Interviewer: The target is an OmpA family protein from an unclassified Shewanella.

Target sequence: MRIFSVLLAFVAMSANASCLNGEHLGEVEFSINSSYFSGQGQQLLNQVNSPTASKASADGYLLLQFSAGLDTSDEKLKDYNKWLAQRRIERIKHYLTTQAFNAPIISRILTVENTQVRSVQLYWCPALAPDISLAE

Starting minibinder: GNLDEEEIDIDWGGKKFSVSGVENVSASKDSITLEFDDGDKLKLYYDDDEIYAESKDPKNKEIAEAILEILQ

Predicted structure:
Amino acid sequence: MRIFSVLLAFVAMSANASCLNGEHLGEVEFSINSSYFSGQGQQLLNQVNSPTASKASADGYLLLQFSAGLDTSDEKLKDYNKWLAQRRIERIKHYLTTQAFNAPIISRILTVENTQVRSVQLYWCPALAPDISLAE
Amino acid sequence: GNLDEEEIDIDWGGKKFSVSGVENVSASKDSITLEFDDGDKLKLYYDDDEIYAESKDPKNKEIAEAILEILQ
């Protein structure tokens, strides 16, 4: 009965805002030690909420994911990296708000040992097909 | 971290809150459903500039009330 630890790890791996049928929309890149993004990031965010490709008319949610270097023994660096990741995500959410984006935005920070890529990944997670339980 | 430390942040209609222990999030018309790691579900609606929660499971009623208090 000591081998069922694999089941616990499997459940943890399937946890949270994993977007099974999600569409990868792209990424917003940041320079080292910056929480501001460039016009390239703005262009992506404008496309997310464009009138012809607007996700606001479809049921679903926007997922934002950022991998941060939080797996470190340097507690001050860990705190700084988490704070910076939060600010990067918040600036993206703020920009979308100014563009009248009204779908739910779900965000999370993934823990990694070291990050060589400083970008927030964007996914559109559409509504699932009608559930048979809803027909009951 | 805690054992349920994988938090997600939800921003909807200018309202913000965080939830731990969420295994999956699905969407339907005007709602999202949070599925927790114990299989419980909580459905969140956005209507008329408010978020409200609905659950048929007594355990999720406490979670729904806690979320609604945060949003007040």

Designer: All structures and outcomes here are computed predictions, plausible but not checked by measurement.

Interviewer: What do E6D and V22L do to the starting design?

Designer: Computed binding goes down. Binder E6 forms a salt bridge with target R108, which the shorter aspartate loses. L22 finds no steady partner, and binder I8 leaves target I106 as the pose shifts. Either edit could be responsible.

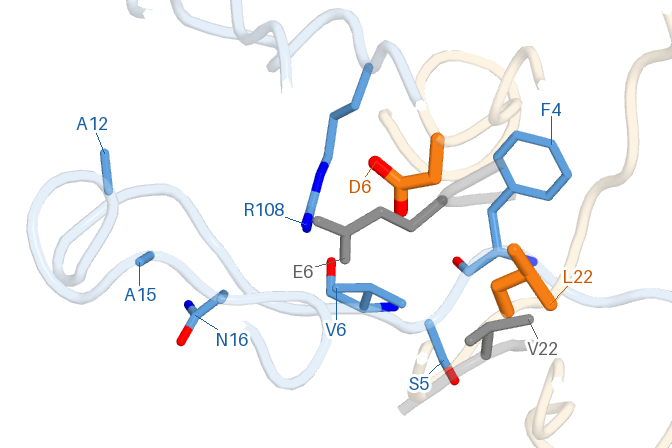
E6D and V22L near target N16 and R108, with old side chains gray, new ones orange and target residues blue. In every panel, a dashed line is a polar contact in that particular model; the text goes by what most predictions agree on, which may be fewer bonds.

Interviewer: From the start again, how about E6Q, I10L and K29R?

Designer: The modelled interaction is about the same, so the baseline stays. Q6 trades the salt bridge for a hydrogen bond to target T111, L10 rests against target I106, and R29 pairs backbones with target A58. Gains and losses may cancel.

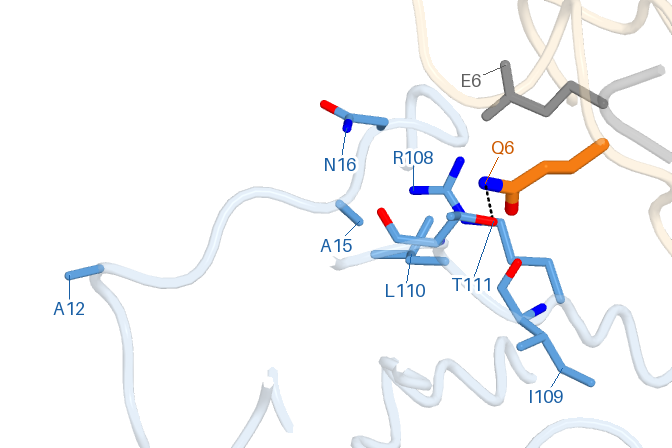
E6Q near target R108 and T111.

Interviewer: And D11W, V22S and S28H?

Designer: Computed binding drops sharply, and the binder cannot be placed reliably. In the baseline, D11 on the first strand pairs backbones with target I105 and forms a salt bridge with target K93. Tryptophan removes that charge, a plausible cause, though three edits come together.

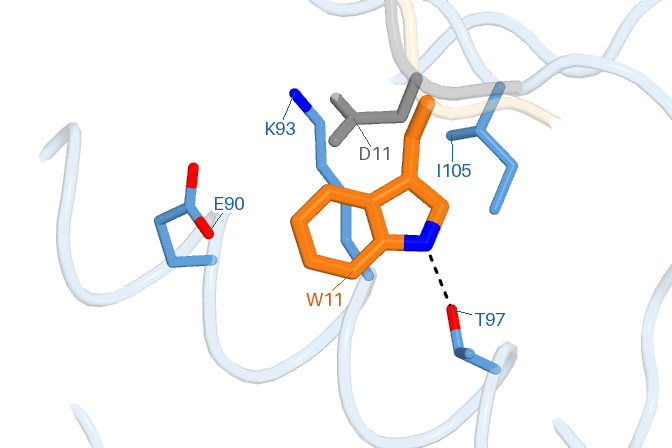
D11W near target K93 and I105.

Interviewer: What about E6N with D9S?

Designer: Computed binding holds level, and neither edit is kept. N6 loses the bridge to target R108, while S9 retains the backbone pairing with target S107 and adds a hydrogen bond to target K93. That bridge seems dispensable.

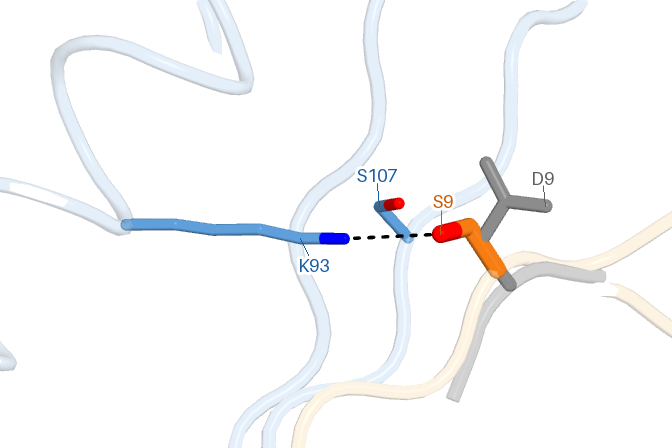
D9S near target K93 and S107.

Interviewer: How do I8V and A27M fare?

Designer: The modelled interaction gets far weaker, with no dependable pose. Binder I8 normally lies against target I106 and R108, and binder A27 against target G60, Y61 and A127. Valine may underfill one site, or methionine may crowd the other.

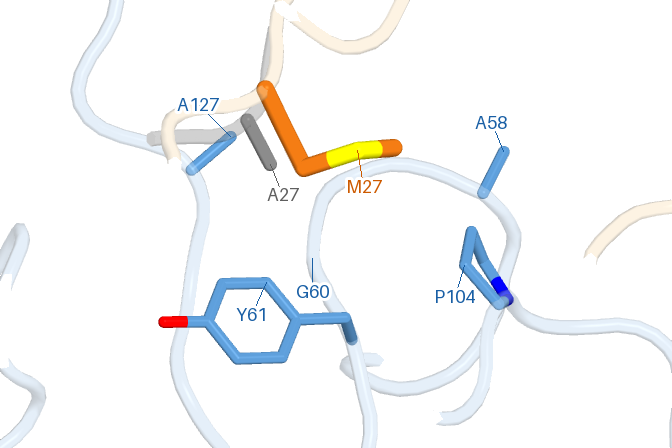
A27M near target G60, Y61 and A127.

Interviewer: What happens with E23F and S26N on the third strand?

Designer: Computed binding goes up, making this the baseline. N26 keeps serine's packing against target L128 and adds a hydrogen bond to its backbone, plausibly through the amide's longer reach. F23 only grazes target S18. The pose also shifts, with binder A27 meeting target P104 and losing its own bond to L128, so the credit is uncertain.

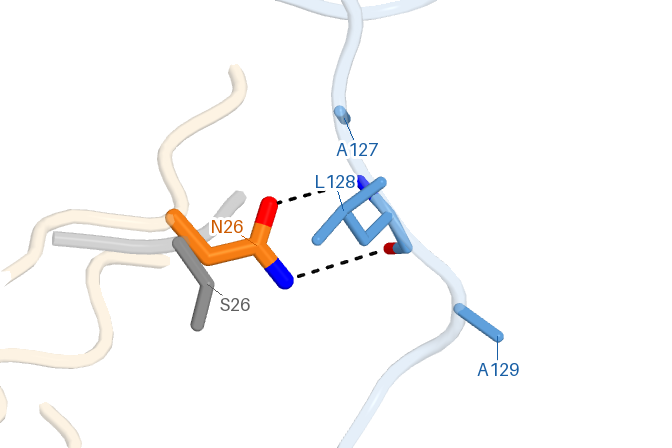
S26N near target A127, L128 and A129.

Interviewer: On that baseline, what do D9L and E54P do?

Designer: They make the modelled interaction much weaker. L9 still pairs backbones with target S107, and position 54 has no steady contact either way, so the contacts don't explain it. Proline may disrupt the binder's sixth strand.

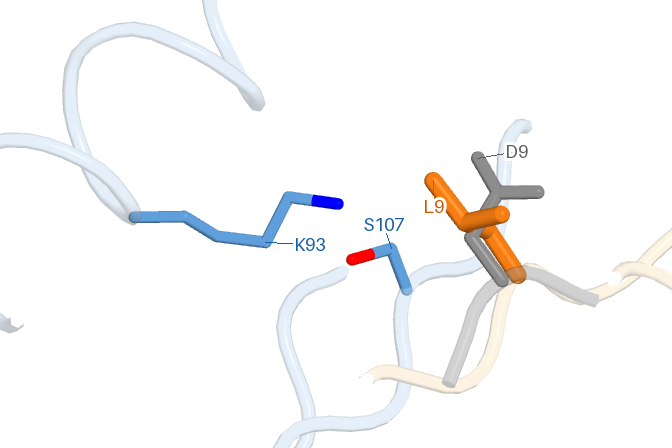
D9L near target K93 and S107.

Interviewer: And D9E, F23E and N24F?

Designer: The modelled interaction gets stronger, and all three carry forward, returning position 23 to glutamate. The longer E9 reaches target K93 for a salt bridge, despite nearing target E90, and F24 adds hydrophobic packing against target L128. Binder K43 and K56 gain bridges to target D131 and E136, while binder E6 loses its bridge. No single edit is isolated.

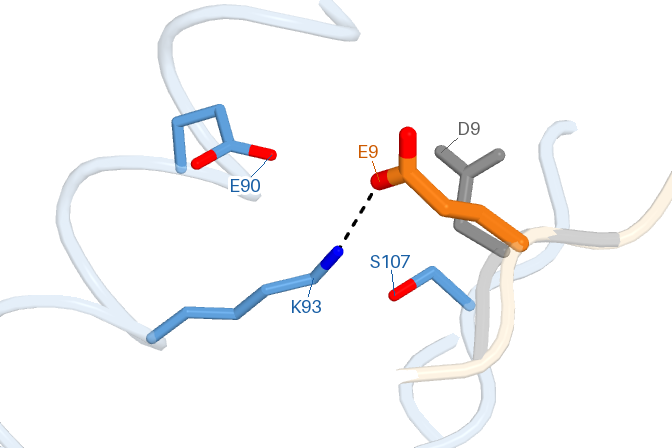
D9E near target E90, K93 and S107.

Interviewer: What comes of L3A, V25G and K43R?

Designer: Computed binding falls steeply, leaving no trustworthy pose. In the baseline, L3 touches target L70, V25 sits against target Y61 and I106, and K43 meets target D131 and L134. Glycine removes valine's hydrophobic side chain and may loosen the strand, making it one suspect.

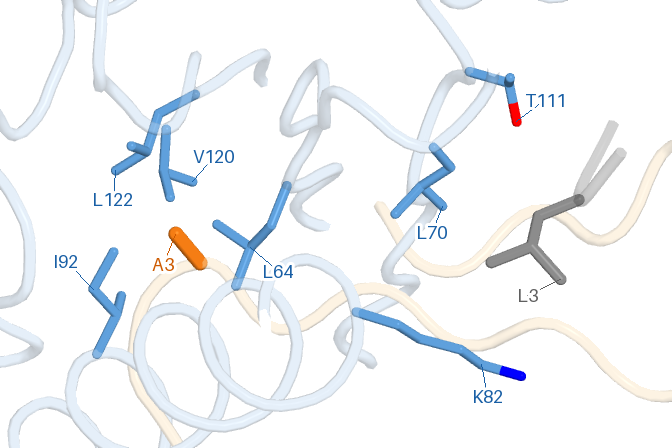
L3A laid onto the earlier pose, near target L70 and K82.

Interviewer: How about L3Y with N26P?

Designer: The modelled interaction is far weaker. Position 3 moves from target L70 to L110, and P26 loses both the hydrogen bond and the packing with target L128. Binder V25 and A27 also leave target Y61, suggesting that proline distorts the third strand.

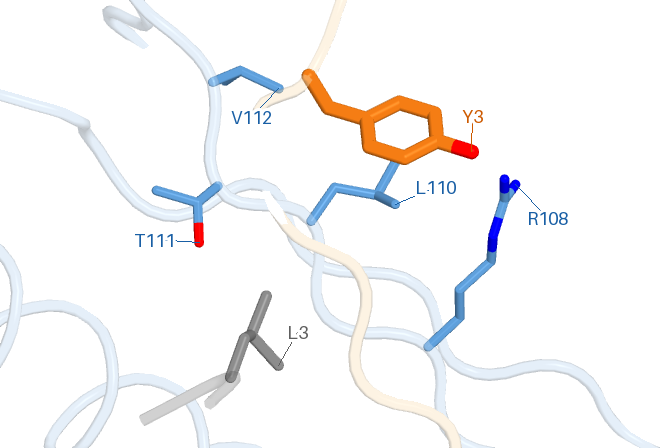
L3Y near target L110, with the old binder laid onto the new pose.

Interviewer: And E9D with A27R?

Designer: Computed binding goes down a long way. D9 loses the bridge to target K93, and R27 touches target G60 in place of Y61 and P104. Earlier baselines tolerate aspartate at 9, so the bulky arginine probably adds to the loss.

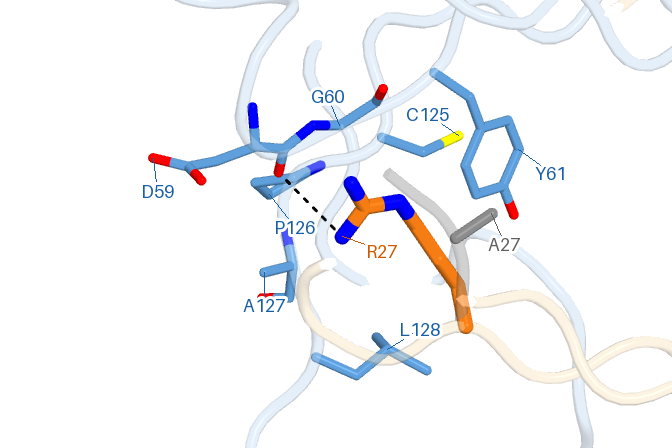
A27R near target G60 and Y61.

Interviewer: What do K16E, F24E and S28A give?

Designer: A weaker modelled interaction. On the second strand, E16 swaps a bridge to target E90 for one to target K93. E24 gives up the ring's packing against target L128, and A28 only brushes target D59. The lost packing may outweigh any relief of charge repulsion.

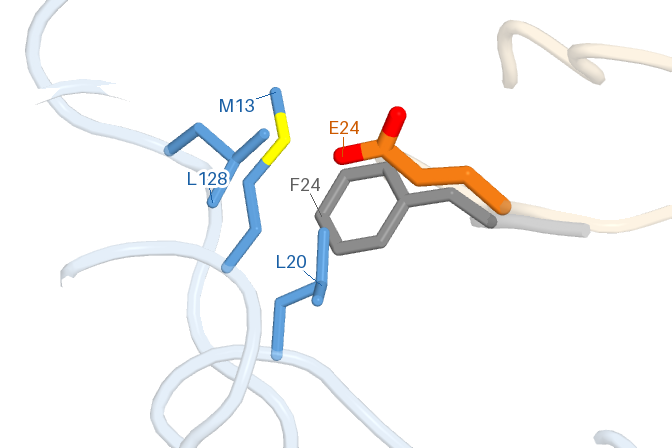
F24E near target L20 and L128.

Interviewer: What about I8T and V25T?

Designer: Computed binding is much lower. T8 keeps target R108 but loses I106, and T25 scarcely reaches target Y61. Threonine is branched like the residues it replaces but polar, which probably suits this hydrophobic patch poorly, even though binder F24 moves onto it.

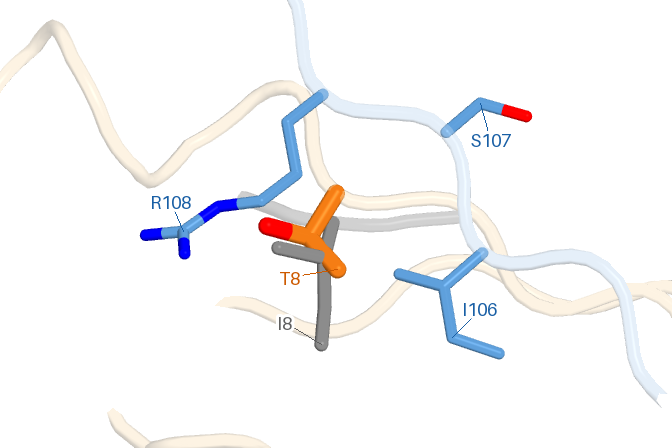
I8T near target I106 and R108.

Interviewer: How do K16R and K29T turn out?

Designer: The modelled interaction weakens greatly, and no reliable placement emerges. In the baseline, K16 bridges to target E90, while loop residue K29 bonds to the backbone of target A56 and lies against target N102. Threonine may be too short for that, though arginine's different shape could also matter.

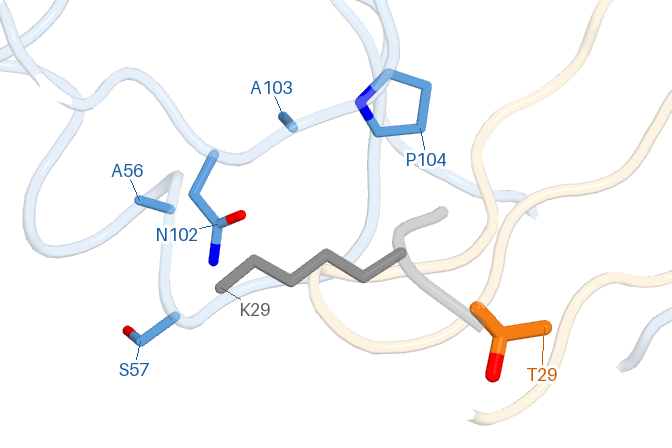
K29T laid onto the earlier pose, near target A56 and N102.

Interviewer: And I8D with F24L?

Designer: Computed binding drops heavily, even though D8 forms a salt bridge with target R108 and still touches I106. L24 moves from target L128 to Y61 and I106, while binder V25 loses Y61. Placing a charge against a hydrophobic patch may cost more than the bridge returns.

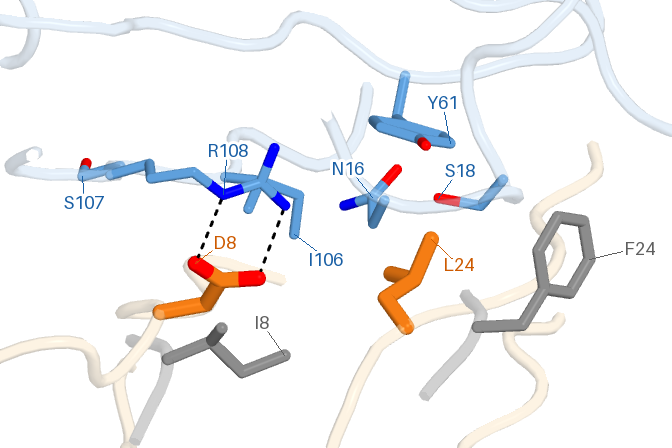
F24L and I8D near target Y61, I106 and R108, with the old binder laid onto the new pose.

Interviewer: What happens with L34I and S55A?

Designer: Computed binding goes up, and both join the baseline. Neither position, on the fourth strand and in a loop, steadily contacts the target before or after, so their contacts don't explain it. A subtle adjustment of the fold is possible: binder D11 gains packing against target I105, and binder K41 takes over from K43 in bridging to target D131.

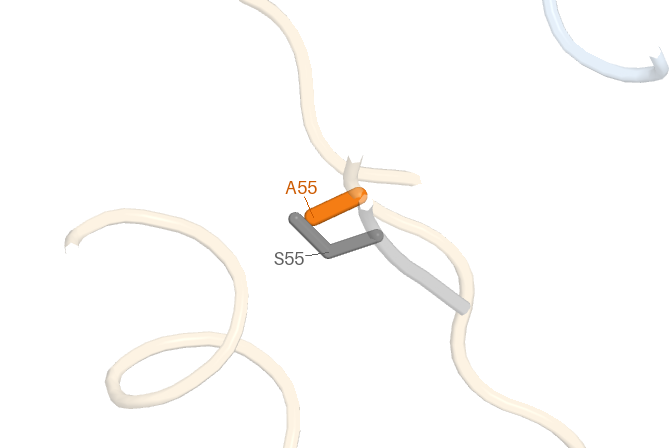
S55A, with no target residue close enough to draw.

Interviewer: How about L3Y with Y46E?

Designer: The modelled interaction gets weaker. L3 has no steady partner in this baseline, and Y3 gains one in target L110, while position 46 has none either way. The contacts leave the loss unexplained; glutamate may unsettle the binder's fifth strand.

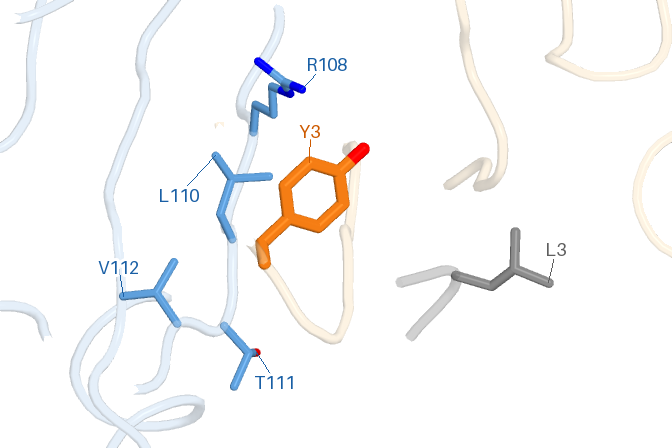
L3Y near target L110 and T111, with the old binder laid onto the new pose.

Interviewer: And K16E with F24L?

Designer: Computed binding declines. E16 again bridges to target K93, and L24 again leaves target L128 for Y61 and I106. Binder I8 and V25 both lose I106, so the leucine may be competing with them for that patch.

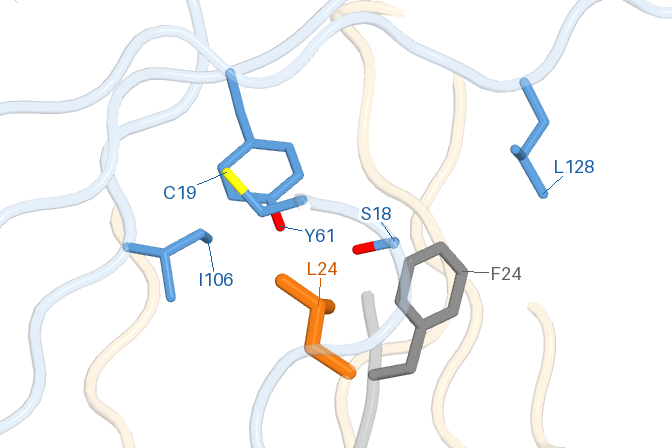
F24L near target Y61, I106 and L128.

Interviewer: What do E9T and A27D do?

Designer: The modelled interaction becomes far weaker, with no credible pose. Threonine cannot reproduce the salt bridge from E9 to target K93, and aspartate puts a charge where alanine sits against target Y61. Since uncharged serine is tolerated at 9 in an earlier step, A27D looks the likelier cause.

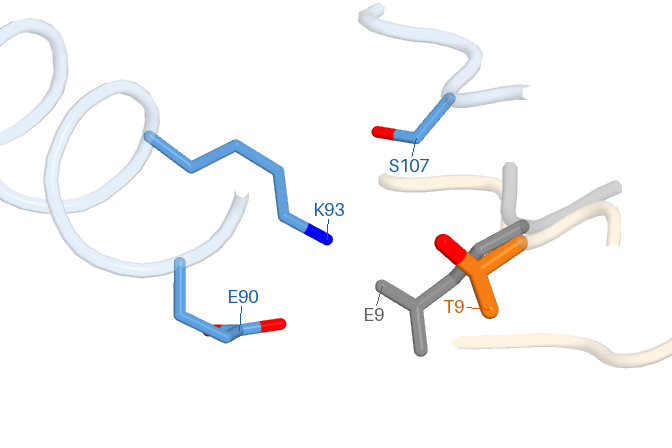
E9T near target E90, K93 and S107.

Interviewer: Which design is best overall?

Designer: The one carrying D9E, N24F, S26N, L34I and S55A. Its computed binding is far above the starting design's, and its interface is predicted with confidence.

Final sequence: GNLDEEEIEIDWGGKKFSVSGVEFVNASKDSITIEFDDGDKLKLYYDDDEIYAEAKDPKNKEIAEAILEILQ

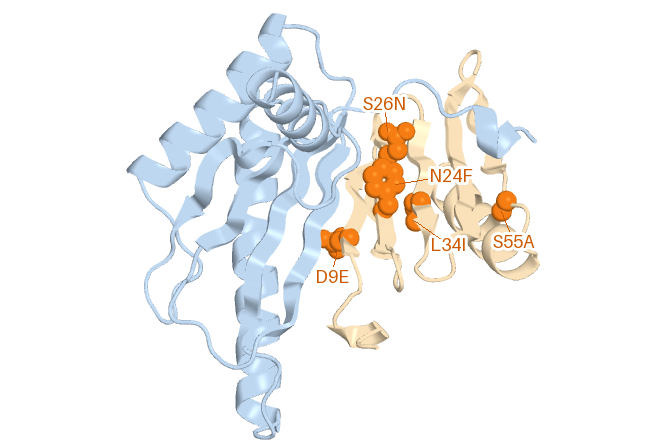
The final complex, with the target pale blue, the binder pale orange and side chains that differ from the start as orange spheres.

Interviewer: So what does this target want from a binder?

Designer: The predictions favor a first strand that pairs backbones with target I105 and S107, with acidic side chains at binder positions 9 and 11 reaching target K93. They favor hydrophobic I8 and V25 over target I106, with V25 and a small alanine at 27 against target Y61. Target L128 is best served by an aromatic ring at binder 24 and a hydrogen-bonding amide at 26. Around these, binder lysines 16, 29 and 41 meet target E90, N102 and D131 respectively, while position 6 seems more forgiving.

Because the edits come in groups, the cautions are inferences. The predictions argue against polar residues at 8 and 25, glycine at 25, bulk or charge at 27, losing the acid at 11, and proline within strands. A new salt bridge is not enough to raise computed binding reliably, especially when hydrophobic packing is lost alongside it.